Interviewer: A serine between an aspartate and a leucine marks this site, in the motif where carrier proteins typically bear their phosphopantetheine arm. The target is a bacterial carrier domain-containing protein: MRILEELEKVLLAEIAVGLGKTSLEPDEDLLEQGIIDSLGLMKLIAFMEKTFDIKIIDEEIIPENFQCLNSMVKLVEQQMQNQAV

The starting design is a 91-residue minibinder: SNEEEEERRKIQLKFLEKLYEAIKNSDDKDERILEDIEEVIRELKEFLDDDDDEEDEIDPEDLRKMVAFVMFEALAKYKEIVMEVFKKVMN

This is the structural model for those sequences.
Amino acid sequence: MRILEELEKVLLAEIAVGLGKTSLEPDEDLLEQGIIDSLGLMKLIAFMEKTFDIKIIDEEIIPENFQCLNSMVKLVEQQMQNQAV
Amino acid sequence: SNEEEEERRKIQLKFLEKLYEAIKNSDDKDERILEDIEEVIRELKEFLDDDDDEEDEIDPEDLRKMVAFVMFEALAKYKEIVMEVFKKVMN
């Protein structure tokens, strides 16, 4: 839950600036809508790694993992679990 | 606004140009990725050109998808290079 809130906040504040959105549906396709573009993707990766103290491994940087909020939450959770050991 | 969008695309172009050179000078350069980056650079330059009346100019949505595809390609193989270049460009 906190992961979802943190990701939504950065997307609204830093990446979807100027779109007038106050919230994002968890299954909304952010890549197809152009809400996440190239610069936004890099900001998002940096934010995830710093905020959740994880490293997103190369093979996980695929469109499916950044498609919507729910996909990104699952990615962060998976990396946190794998790296907690 | 048009000015904010143009500035964002100029930043994307500068980033991709620096990324191209960084990958080209790396020990593990991938010619296919370099060619894909070069194509996107060409399309971005044409899109930013004031002479927008050309019929062959790419649809803005298709350009966005091309840029996204190249970024996922580059991140999947050159994540550290990509993130380092990004930090330098965004300062």

How do they meet?

Designer: The binder's helix 1 lies by that serine, S38, and its neighbours D37 and L39. Helices 3 and 4 cover a hydrophobic target surface including L41, M42, I45 and I61. The structures and the effect of every mutation are computed predictions, not measurements. Each step modifies the best design so far, the template, and is compared with it.

Interviewer: The first step is E61M+K65P, in helix 3, where both original residues only graze the target's E32. Would you expect it to loosen the binder's hold?

Designer: Yes, the predicted hold loosens, so the template stays. M61 finds no lasting contact, and P65 just brushes the target's L31 and E32. Proline may strain the helix, but the two mutations' effects can't be separated.

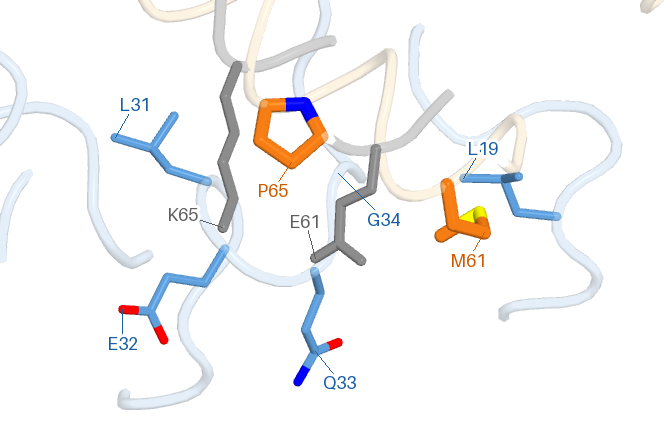
K65P and E61M near target L31, E32 and Q33, with old side chains in gray, new ones in orange and target residues in blue. Here and below, any dashes link polar atoms that lie close in one sampled model; only those that persist from model to model count as bonds in the text.

Interviewer: In E54R+A76Q, the binder's loop residue E54 has no steady partner, while A76 in helix 3 lightly touches target D58 and I61. Would this variant be preferred over the template?

Designer: Yes, it is predicted to bind better and becomes the template. Q76 rests against the target's I61 and hydrogen-bonds to its backbone, while R54 makes no steady contact. Glutamine's longer reach is a plausible reason, though the charge reversal could contribute too.

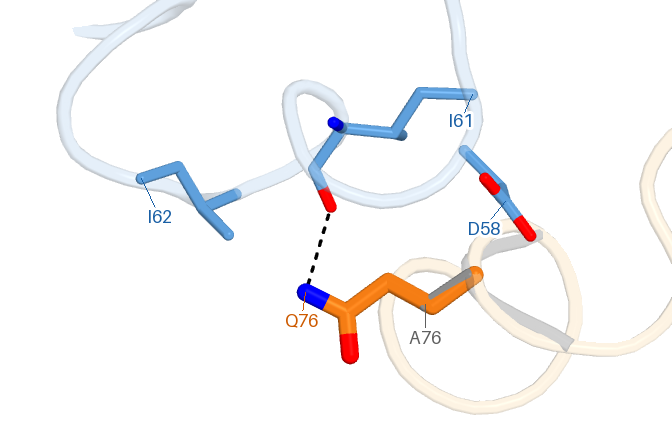
A76Q with target D58, I61 and I62.

Interviewer: In this template, E61 sits near the like-charged target E32, which K65 grazes. What does E61K+K65I do to binding?

Designer: It greatly impairs predicted binding and is dropped. K61 lies against target Q33 and I65 against E32. The binder's R64 trades its hydrogen bonds to the target backbone at L31 and E32 for one at G34. That rearrangement may outweigh any relief of repulsion.

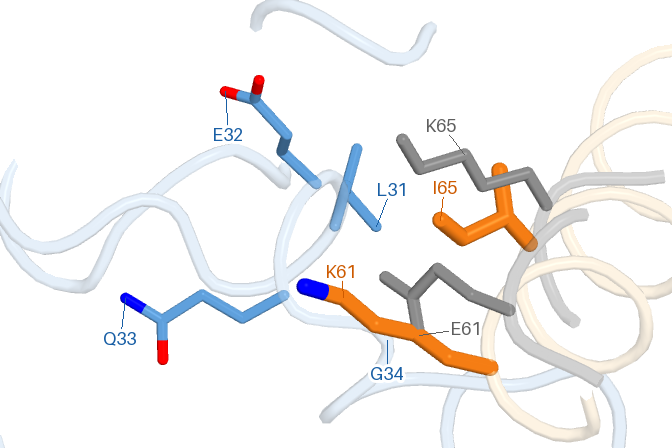
E61K and K65I with target L31, E32, Q33 and G34, the old binder laid onto the new pose.

Interviewer: Besides those backbone bonds, R64 touches target G34, and L75 in helix 3 nestles against target L41, I45 and I61. Predict how R64K+L75Y affects complex formation.

Designer: It is predicted to be strongly disfavoured, and the template stands. No reliable bound arrangement emerges. Lysine has fewer hydrogen-bonding options than arginine, and tyrosine may crowd the hydrophobic patch, so either could be responsible.

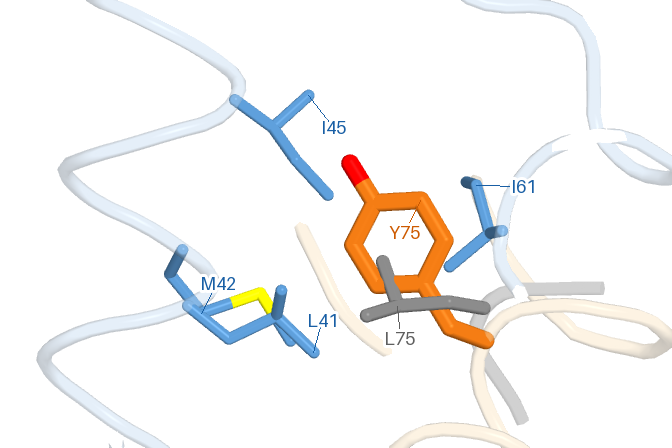
L75Y with target L41, M42, I45 and I61.

Interviewer: L75F changes only that leucine, on the same patch. Frankly, is it bad news for binding?

Designer: Yes, predicted binding suffers badly, and leucine stays. The binder can't be placed with confidence. Phenylalanine is hydrophobic too, so I infer that size or shape matters here.

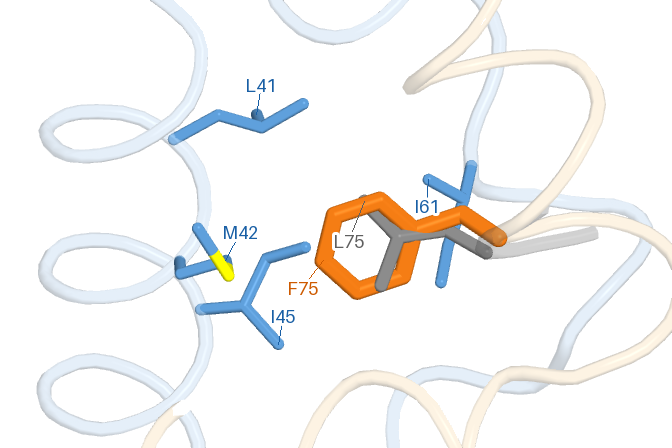
L75F with target L41, M42, I45 and I61.

Interviewer: In helix 1, R8 forms a salt bridge with target D37, and F15 leans on target M42. Does R8Q+F15Y strengthen the hold?

Designer: No, modelled binding gets weaker, so neither is kept. Y15 still meets M42, but Q8 merely grazes target L39. The lost salt bridge is a likely cost, although the added hydroxyl may also matter.

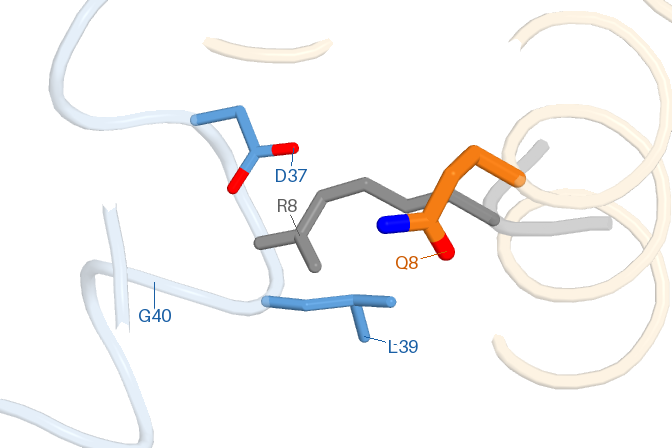
R8Q with target D37, L39 and G40.

Interviewer: L75I keeps the size of the side chain facing target L41, I45 and I61. Would you expect it to loosen the hold?

Designer: Yes, the predicted hold loosens sharply, and the template is unchanged. There is no dependable pose to inspect. Isoleucine branches closer to the backbone and suits helices less well, which suggests that matching leucine's volume isn't enough.

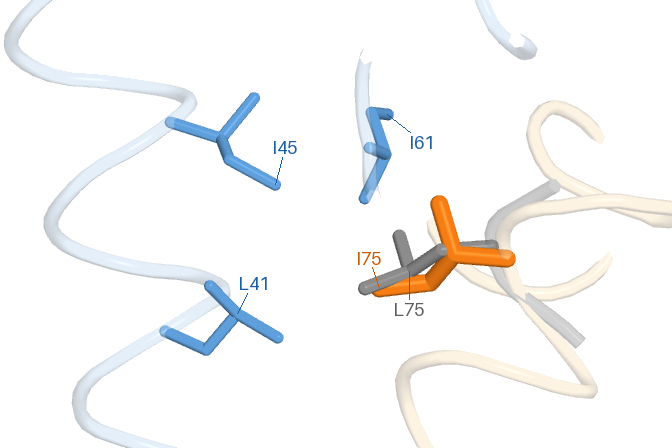
L75I with target L41, I45 and I61.

Interviewer: R8G+Q76M replaces the arginine paired with target D37 and the glutamine bonded to the backbone of target I61. Would it be preferred?

Designer: No, the template is predicted to bind far better and remains. G8 has no steady contact, and M76 moves onto target E59 and I62. The binder's E80 gains a salt bridge with target K55, apparently too little to offset the lost polar contacts. Glycine may also destabilise helix 1.

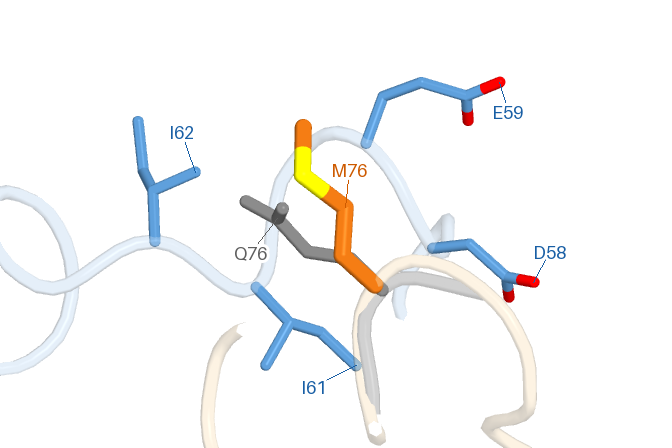
Q76M with target D58, E59, I61 and I62.

Interviewer: Q12, in helix 1, hydrogen-bonds to target S38 and lies against L39. Explain what Q12E does.

Designer: It greatly enhances predicted binding and joins the template. E12 keeps both contacts but puts a negative charge near target D37, so the contacts alone don't explain the gain. Perhaps the carboxylate accepts a stronger hydrogen bond from S38, which sits at the start of a helix, where negative charge is often welcome.

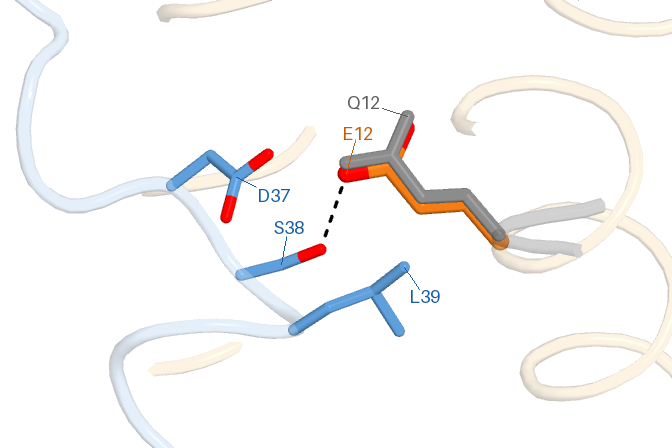
Q12E with target D37, S38 and L39.

Interviewer: M83, in helix 4, spans target M42, I45 and A46. What is your prediction for complex formation with M83Y?

Designer: It is predicted to be disfavoured, so methionine stays. Y83 touches M42 and hydrogen-bonds to its backbone but gives up I45 and A46. The binder's L75 loses I45 as well. The rigid ring probably disturbs the packing around it.

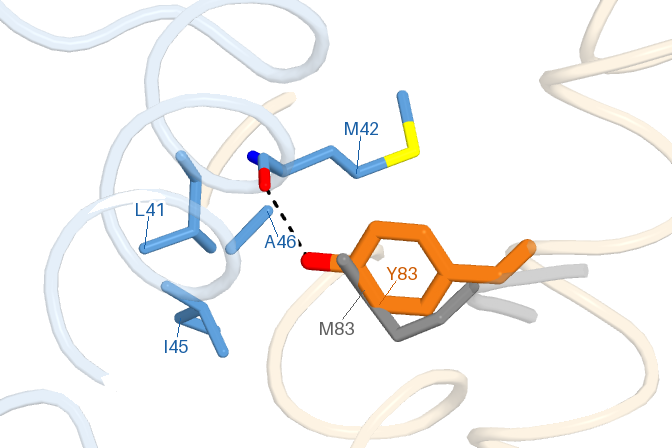
M83Y with target L41, M42, I45 and A46.

Interviewer: Further along helix 4, F86 covers target L39, M42 and K43. Is F86K bad news?

Designer: Yes, computed binding falls steeply, and the mutation is discarded. No trustworthy pose results. Presumably lysine removes a broad hydrophobic contact while bringing positive charge near the target's K43.

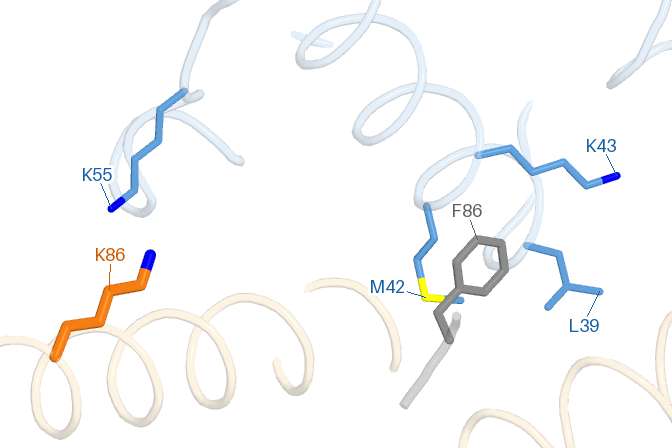
F86K with target L39, M42, K43 and K55, the variant laid onto the earlier design's pose.

Interviewer: The binder's F15 rests on target M42. Does F15I strengthen the hold?

Designer: Yes, it strengthens predicted binding and is carried forward. I15 itself only skims target L39 and M42. Elsewhere, the binder's R9 gains a salt bridge with target D37, R64 settles against D37, and R8 reaches L39 as F86 leaves it. The smaller side chain may let helix 1 seat more favourably.

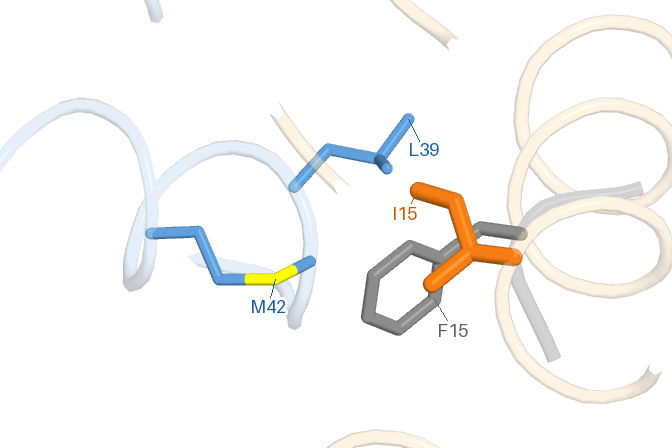
F15I with target L39 and M42.

Interviewer: The binder's R64 now bonds to the backbone of target L31 and touches G34 and D37. Would you expect R64E to loosen things?

Designer: Yes, the modelled hold loosens, and arginine is retained. E64 hydrogen-bonds to the backbone of target S38 but presses against the like-charged D37. Salt bridges from binder R9 to D37 and from binder K65 to target E32 disappear. Another acid probably sits poorly on this acidic edge.

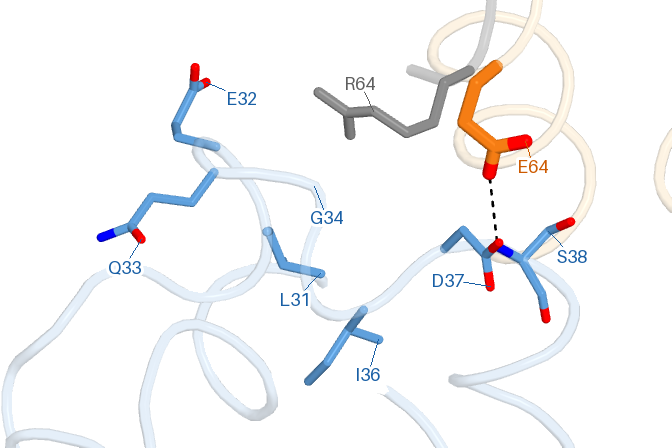
R64E with target L31, E32, G34, D37 and S38.

Interviewer: F72, in helix 3, sits among target L31, L41, I61, I62, P63 and F66. Would F72Y be preferred over the template?

Designer: No, they are predicted to bind about equally, so the template stays. Y72 loses L31 and F66 but keeps the others. The shared aromatic ring seems to preserve enough of the packing.

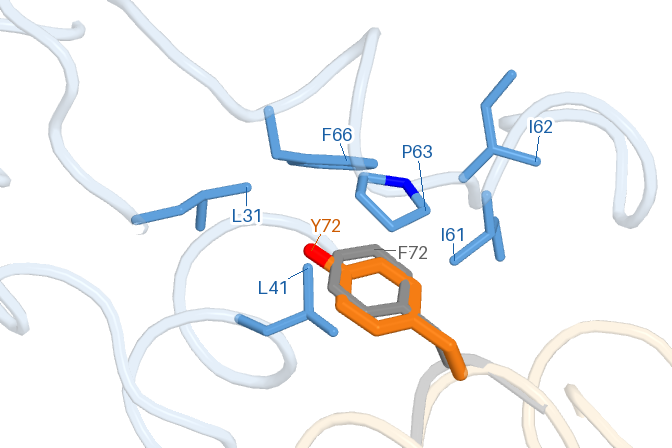
F72Y with target L31, L41, I61, I62, P63 and F66.

Interviewer: What does M83L do, given that methionine's contacts with target M42, I45 and A46?

Designer: It leaves predicted binding roughly unchanged and isn't adopted. L83 keeps only M42, while the binder's I15 closes onto M42 and its K79 onto target E49. Those adjustments may compensate, and leucine may be easier to accommodate than tyrosine.

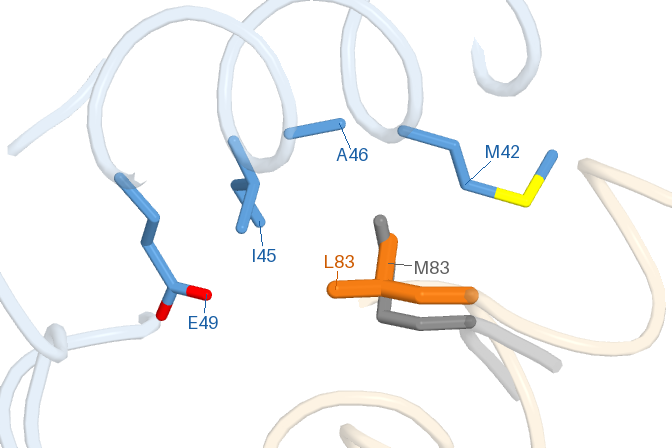
M83L with target M42, I45, A46 and E49.

Interviewer: The binder's R8 pairs with target D37 and lies along L39. Predict the effect of R8M on complex formation.

Designer: It is predicted to be disfavoured, so R8 remains. M8 scarcely reaches either residue, and the binder's R9 and R64 also lose their contacts with D37. This mutation isolates position 8 and suggests that a long side chain needs the positive charge too.

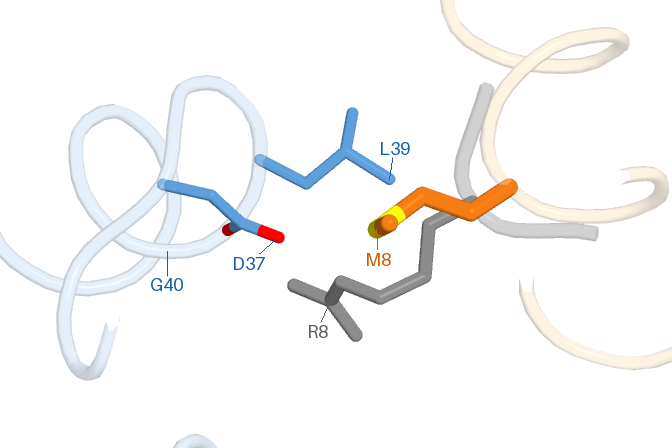
R8M with target D37, L39 and G40.

Interviewer: L75K puts lysine where leucine meets target L41, I45 and I61. Plainly, is that bad news?

Designer: Yes, expected binding suffers severely, and the template stands. The binder has no convincing placement. Burying a charge there is probably costly, and lysine, like the other replacements, lacks leucine's shape.

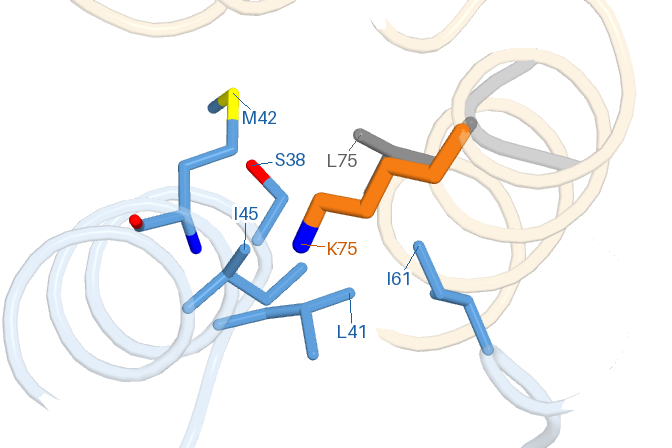
L75K with target S38, L41, M42, I45 and I61, the variant laid onto the earlier design's pose.

Interviewer: Which design comes out best overall?

Designer: The one carrying Q12E+F15I+E54R+A76Q, which is predicted to bind far better than the start and has a confidently modelled interface. Its sequence is: SNEEEEERRKIELKILEKLYEAIKNSDDKDERILEDIEEVIRELKEFLDDDDDREDEIDPEDLRKMVAFVMFEALQKYKEIVMEVFKKVMN

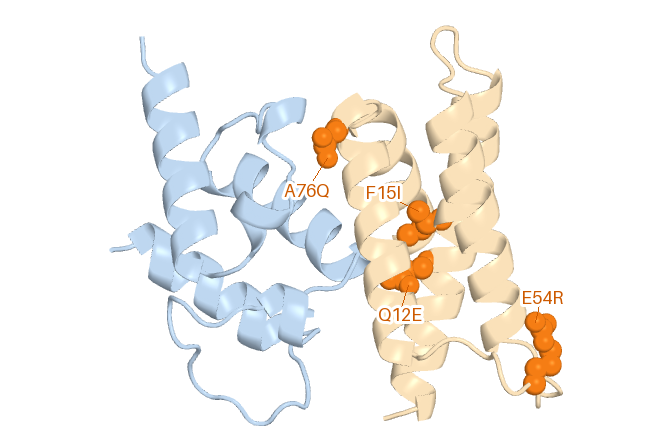
The whole final complex, with the target in pale blue, the binder in pale orange and side chains that differ from the start as orange spheres.

Interviewer: So what does this target want from a binder?

Designer: The predictions favour a closely fitted hydrophobic centre. Binder position 75 wants leucine against target L41, I45 and I61. Position 72 accepts phenylalanine or tyrosine, position 83 methionine or leucine, and phenylalanine suits position 86. The binder's M71 and V82 also cover target M42, though neither is varied here.

Around that centre, they favour well-placed polar groups: arginines at 8 and 64 near target D37, and glutamate at 12 on target S38. Isoleucine is preferred to phenylalanine at 15. Glutamine at 76 reaches the target backbone at I61, though its apparent benefit comes only alongside E54R. The binder's R9, K65 and K79 supply further salt bridges.

They argue against aromatic, beta-branched or charged replacements at 75, tyrosine at 83, lysine at 86, glutamate at 64 and removing the charge at 8. Both paired replacements of E61 and K65 are also disfavoured. Judge charge position by position: a glutamate near target D37 is predicted to help at 12 and to hurt at 64.